Designing a minibinder against riboflavin kinase

How can a small protein cover a surface where greasy side chains lie among charges and exposed backbone? Burying nonpolar groups is generally favorable, but polar groups stripped of water need new partners. This site on riboflavin kinase from Lachnospiraceae poses that problem to a 73-residue minibinder. Every structure here is model-generated, and every binding effect is predicted from those structures rather than measured.

The target sequence is: MQNSEKKHPLYTLSGRIVHGRGIGKKAGMPTANLEITKDMVIPKLGVYASEVKLGGSKYTGVTNVGLRPTVDSDKDITIETYILNFDGDIYEETIELELFVLLRRQQKFEDMTMLLEQLRKDCDKAKKYFGV

The starting binder sequence is: MSEDEKRPEKIIKKMTPEQKAHYEKMGPGAYKRYKKIIREIMGENISDEKLDREADGVLENYPENLEELEENQ

Each variant mutates the working design, meaning the best binder so far, and is compared with it.

Binder V58, in helix 4, rests against target A27 and M112, while loop residue E64 grazes target K26. Does V58D+E64D impair predicted binding? Yes, severely, and the pair is dropped. No reliable bound arrangement emerges. Burying a charge at position 58 is a plausible cause, though the two mutations are not tested separately.

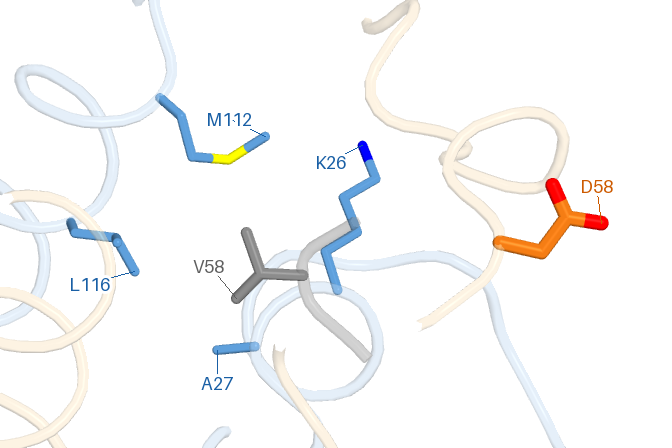
V58D is overlaid on the earlier pose, with the old side chain gray, the new one orange, and target K26, A27, M112 and L116 blue. Throughout, dashed lines are the polar contacts of just the one model drawn; only those that persist from model to model count as bonds in the text.

Binder M42, in helix 3, touches target M29. Is predicted binding impaired by M42E? Not at all; it is greatly enhanced, and this becomes the working design. E42 hydrogen-bonds to target Y82 and N85, including the N85 backbone, while binder I41 leaves target M29 and reaches C123 and K127. The polar bonds and the neighbor's new seating probably both help in this version of the binder.

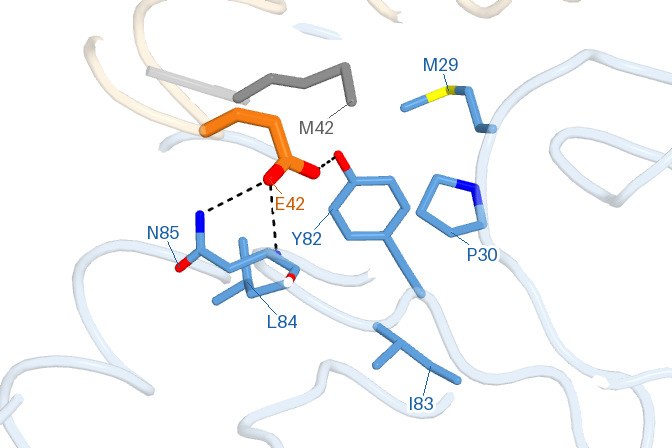
M42E is shown with target M29, Y82 and N85.

Binder D56, in helix 4, has no stable contact with the target. What does D56R do to affinity? Predicted affinity falls sharply, so D56 stays. Arginine finds no stable partner either. Elsewhere, binder Y34 gains target T113 and binder M26 loses target D111, but the contacts do not explain so large an effect.

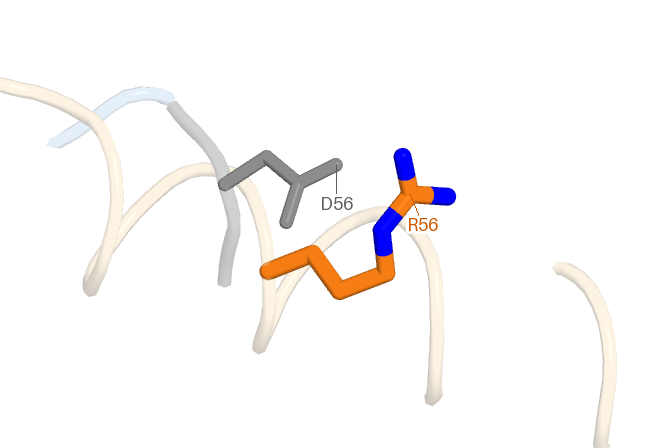
D56R is shown with no target residue near enough to draw.

Binder M26, in helix 2, lies against target D111 and T113. After M26E, does the binder attach better than before? Yes, it is predicted to attach better, and M26E is kept. Glutamate hydrogen-bonds to the backbone of target M112 and T113 and to the T113 side chain. These residues begin a helix, where free backbone amides welcome a carboxylate, which probably outweighs repulsion from nearby target D111.

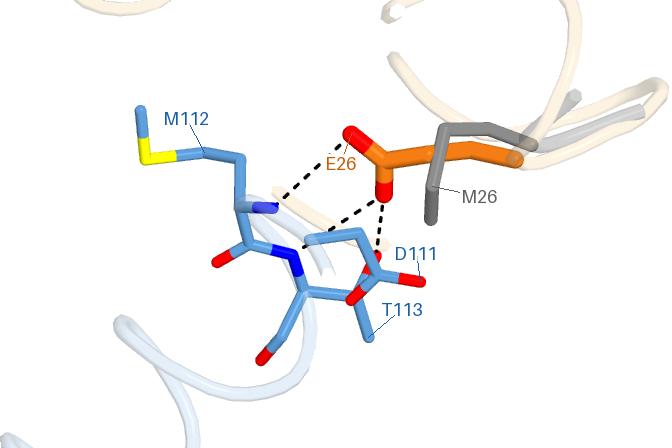
M26E is shown with target D111, M112 and T113.

Binder loop residue N65 now has no consistent target partner. Does N65L tend to improve or spoil binding? It tends to spoil predicted binding and is discarded. Leucine reaches target M112, while binder P63 loses its contact with that residue. The new packing may come at the price of rearranging the loop.

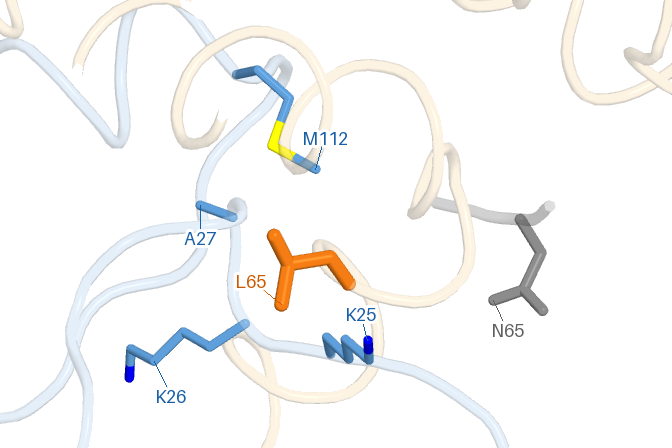
N65L is shown near target K26 and M112, with the old binder overlaid on the new pose.

Binder I41, in helix 3, nestles among target Y82, L119, R120 and C123, whereas loop residue L69 has no lasting contact. Does I41Q+L69Y impair binding? Yes, predicted binding is badly impaired, and neither is kept. Q41 retains those neighbors and hydrogen-bonds to target Y82, and Y69 meets target L67, but binder E42 loses backbone-mediated bonds with target N85. A polar amide may suit this largely nonpolar pocket poorly, although L69Y could share the blame.

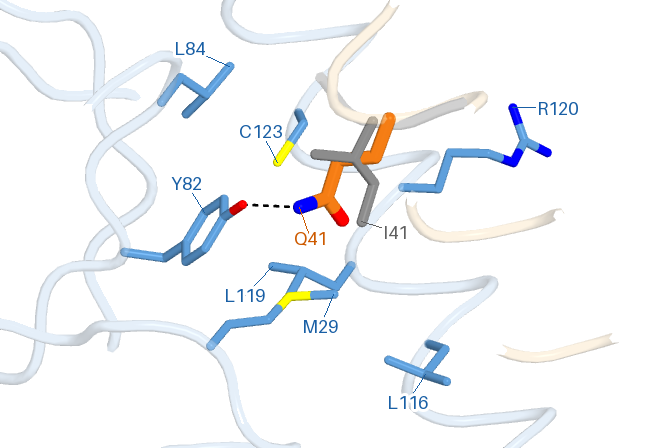
I41Q is shown with target Y82, L119, R120 and C123.

Binder E40, in helix 3, forms a salt bridge with target R120 but lies near the like charge of target E117; binder loop residue E71 brushes target Q106. Is binding impaired by E40K+E71R? No, it is predicted to be enhanced, and both join the working design. K40 still touches target R120, while R71 hydrogen-bonds to the backbone of target L67 and leans on P69. Relief of repulsion, the new loop anchor, or both could be responsible.

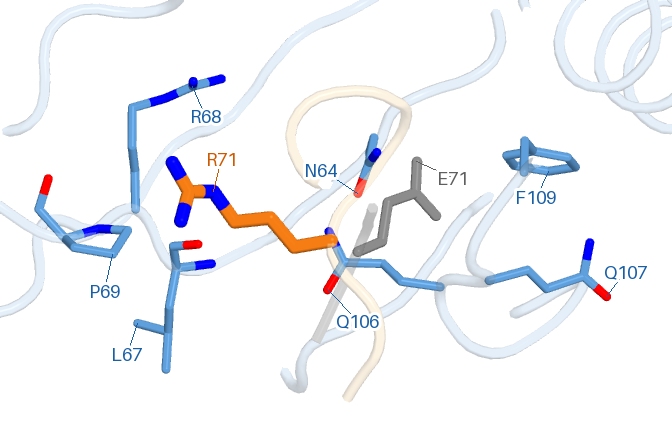
E71R is shown with target L67, P69 and Q106.

Binder E42 hydrogen-bonds to target Y82 and N85. How does E42W affect affinity? Computed affinity decreases, so E42 remains. Tryptophan keeps a bond to target Y82 and lies against N85 and F86, but this position no longer hydrogen-bonds to N85. Binder I41 also loses target Y82, suggesting that the bulky ring disturbs its neighbors.

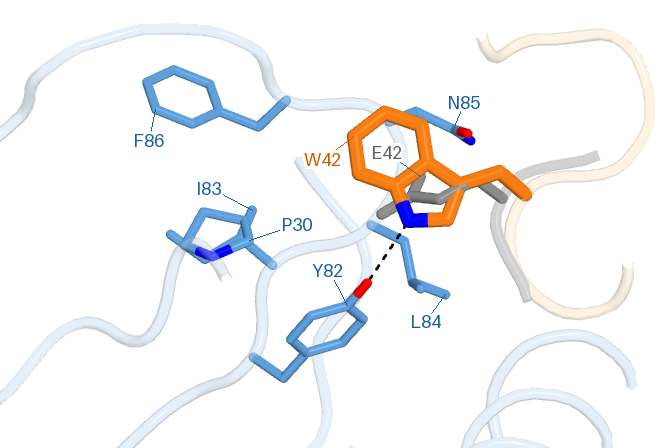
E42W is shown with target Y82, N85 and F86.

Binder E26 touches target D111 and bonds to the side chain and backbone of target T113. Does the binder attach better after E26F? No, it is predicted to attach less well, and the mutation is set aside. Phenylalanine still contacts target D111, but its ring cannot make the T113 bonds. Losing them apparently costs more than removing the charge repulsion saves.

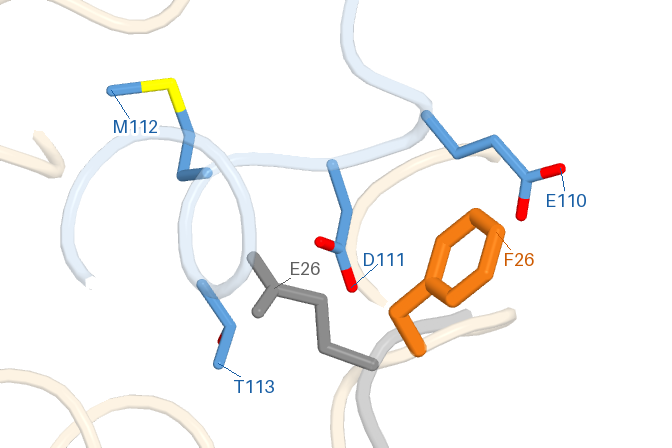
E26F is shown with target E110, D111 and T113.

While binder E42 bonds to target Y82 and N85, binder loop residue E70 forms a salt bridge with target R104, touches Q106 and F109, and bonds to the Q107 backbone. Does E42Q+E70L tend to help or spoil binding? It tends to spoil modelled binding, so both glutamates stay. Q42 bonds to target Y82 and the backbone of I83 and N85, whereas L70 merely skims target F109. Lost polar contacts at position 70 are the likelier cause, but neither mutation is isolated.

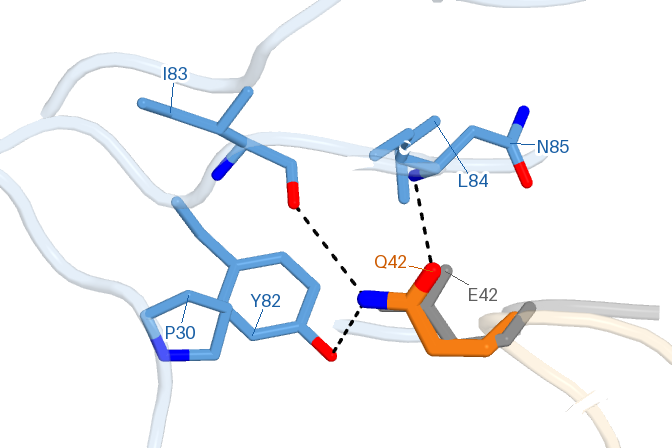
E42Q is shown with target Y82, I83, L84 and N85.

Binder R71 engages target P69 and the backbone of target L67. Does R71L impair binding? No, predicted binding is left about intact, and the working design keeps R71. Leucine settles against target R68 instead. Either this packing compensates or the arginine's hydrogen bond contributes little.

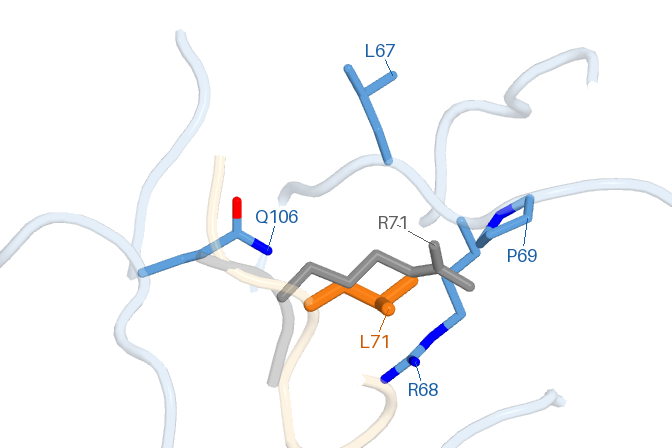
R71L is shown with target L67, R68 and P69.

Binder K50, in helix 4, bonds to the backbone of target F86 and lies against target D87. Is binding impaired by K50S? Yes, predicted binding is heavily impaired, and K50 is retained. The model cannot place this variant with confidence. Serine is probably too short to reach the target loop, and it lacks a positive charge to complement D87.

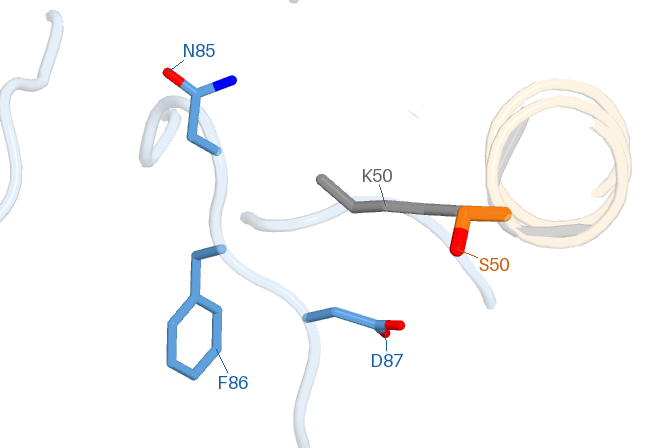
K50S is overlaid on the earlier pose beside target N85, F86 and D87.

Binder E26 still sits beside target D111, bonded to target T113. What is the effect of E26W on affinity? Predicted affinity drops steeply, and E26 stays. Tryptophan spreads over target E110 and D111 without bonding to T113. As with phenylalanine, aromatic surface seems a poor substitute for a hydrogen-bond acceptor at the start of this target helix.

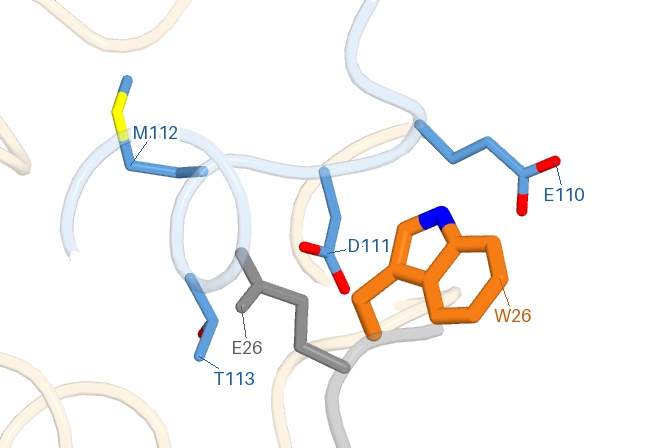
E26W is shown with target E110, D111 and T113.

Binder N61, in helix 4, touches target K26 and bonds to its backbone. After N61Q, does the binder attach better? No, it is expected to attach less well, so N61 is kept. Glutamine loses that bond and only grazes target K25, M29, T31 and M112. Its extra methylene probably carries the amide out of register with the backbone.

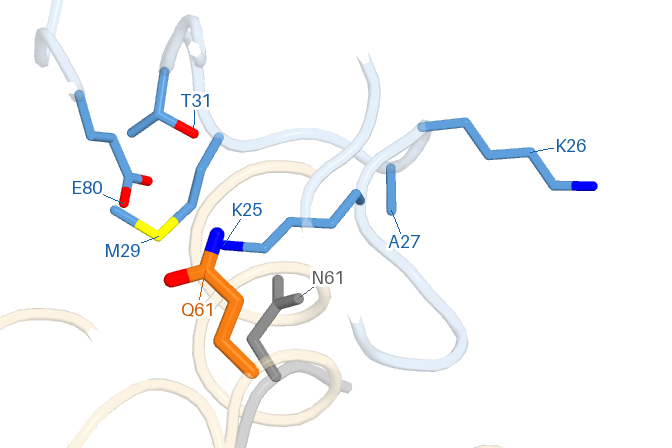
N61Q is shown with target K25, K26, M29 and T31.

Binder loop residue Y62 leans on target M112. Does Y62V tend to improve or spoil binding? The prediction is that it spoils it, and Y62 remains. Valine still touches target M112, but binder N61 and E70 lose their bonds to the target backbone. The larger ring may help position the surrounding chain.

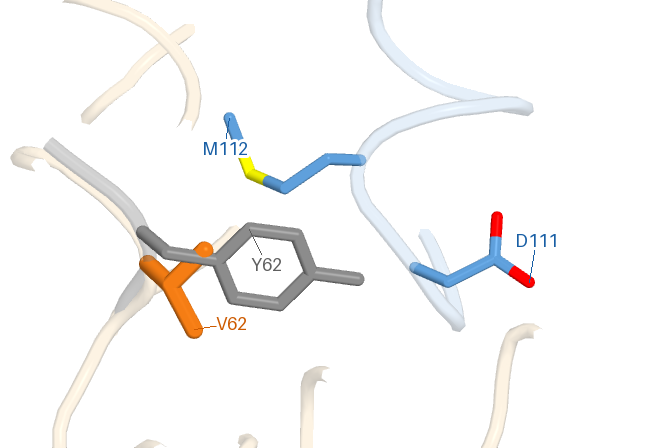
Y62V is shown with target D111 and M112.

In helix 3, binder Y34 covers target M112, T113 and L116, and binder K40 touches target R120. Does Y34I+K40E impair binding? Yes, computed binding is impaired, and the pair is rejected. I34 reaches only target L116, while E40 regains both the salt bridge to target R120 and the like-charge approach to E117. Reduced coverage and renewed repulsion may each contribute.

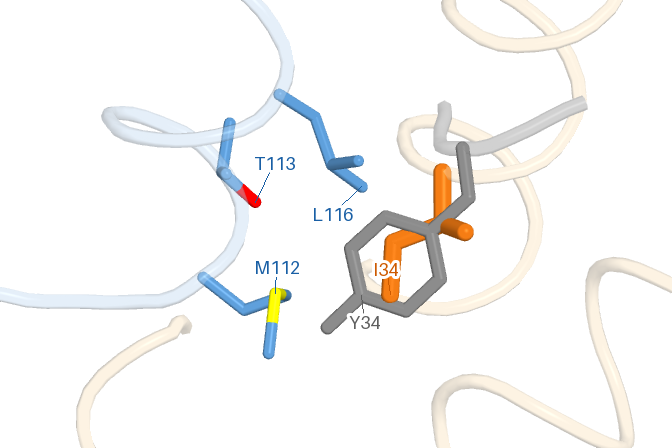
Y34I is shown with target M112, T113 and L116.

Binder Y34 thus continues to span target M112, T113 and L116. Is binding impaired by Y34M alone? Yes, it is predicted to be impaired, so tyrosine stays. Methionine keeps target M112 and L116 but misses T113, and binder I41 loses target C123 and K127. The broad, rigid ring probably helps seat helix 3.

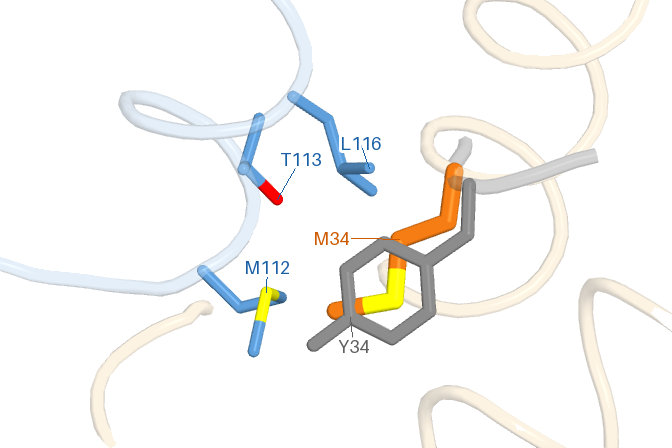
Y34M is shown with target M112, T113 and L116.

Binder I41 sits among target Y82, L119, R120 and C123, and binder V58 now contacts target M29, M112 and L116. How does I41E+V58L affect affinity? Predicted affinity decreases greatly, and neither mutation is carried forward. There is no trustworthy bound structure to inspect. A buried charge at position 41 or crowding at position 58 could each account for the loss.

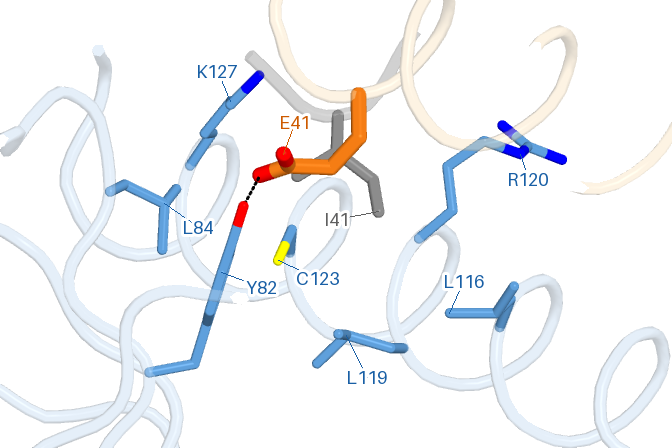
I41E is shown with target Y82, L119, R120 and C123.

Binder E42 holds its hydrogen bonds to target Y82 and N85. Does the binder attach better after E42M, a return to the starting residue? No, it is predicted to attach about as before, and E42 is retained. Methionine contacts target M29, as binder I38 and I41 now do, and binder K50 forms a salt bridge with target D87. These contacts may offset the lost bonds, so glutamate's earlier advantage appears to depend on the rest of the binder.

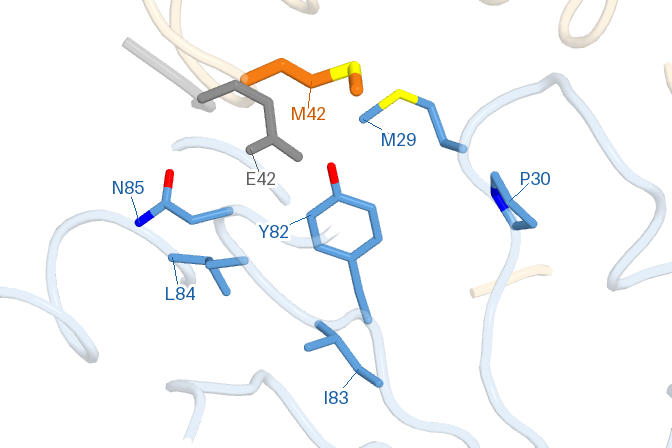
E42M is shown with target M29, Y82 and N85.

The best design overall carries M26E+E40K+M42E+E71R. It is predicted to bind far better than the starting binder, and its interface is modelled with confidence.

Its sequence is: MSEDEKRPEKIIKKMTPEQKAHYEKEGPGAYKRYKKIIRKIEGENISDEKLDREADGVLENYPENLEELERNQ

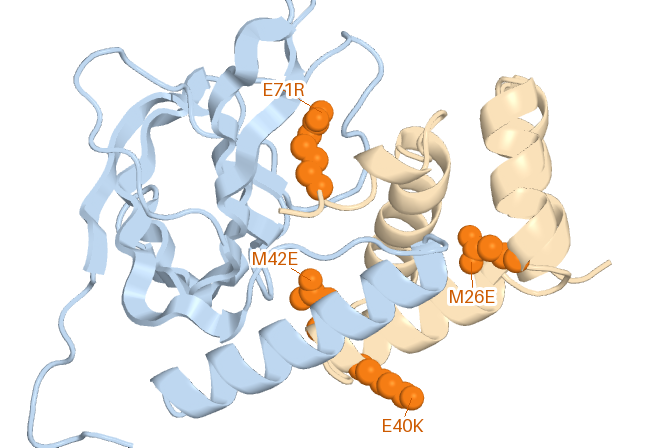
The final complex shows the target in pale blue and the binder in pale orange, with side chains that differ from the start as orange spheres.

What, then, does this target want from a binder? The predictions favor a nonpolar center, with binder Y34, I37, V58 and Y62 covering the patch around target M112 and L116, and binder I41 lodged by target Y82, L119 and C123. Tyrosine fares better than the smaller replacements tried at 34 and 62. Variants with polar or charged residues at 41 or 58 fare very poorly, although each also carries a second mutation.

Around that center, the predictions favor side chains that reach the target backbone: glutamate at binder position 26 for target T113, lysine at 50 for target F86, and asparagine at 61 for target K26. Glutamate at 70, beside target R104, also looks useful, as may lysine at 40, but the evidence for both comes from paired mutations. In the final design, position 42 accepts glutamate or methionine, and position 71 accepts arginine or leucine. The predictions disfavor aromatic rings at 26, tryptophan at 42, leucine at 65, and arginine at 56, even though that last position makes no stable contact with the target.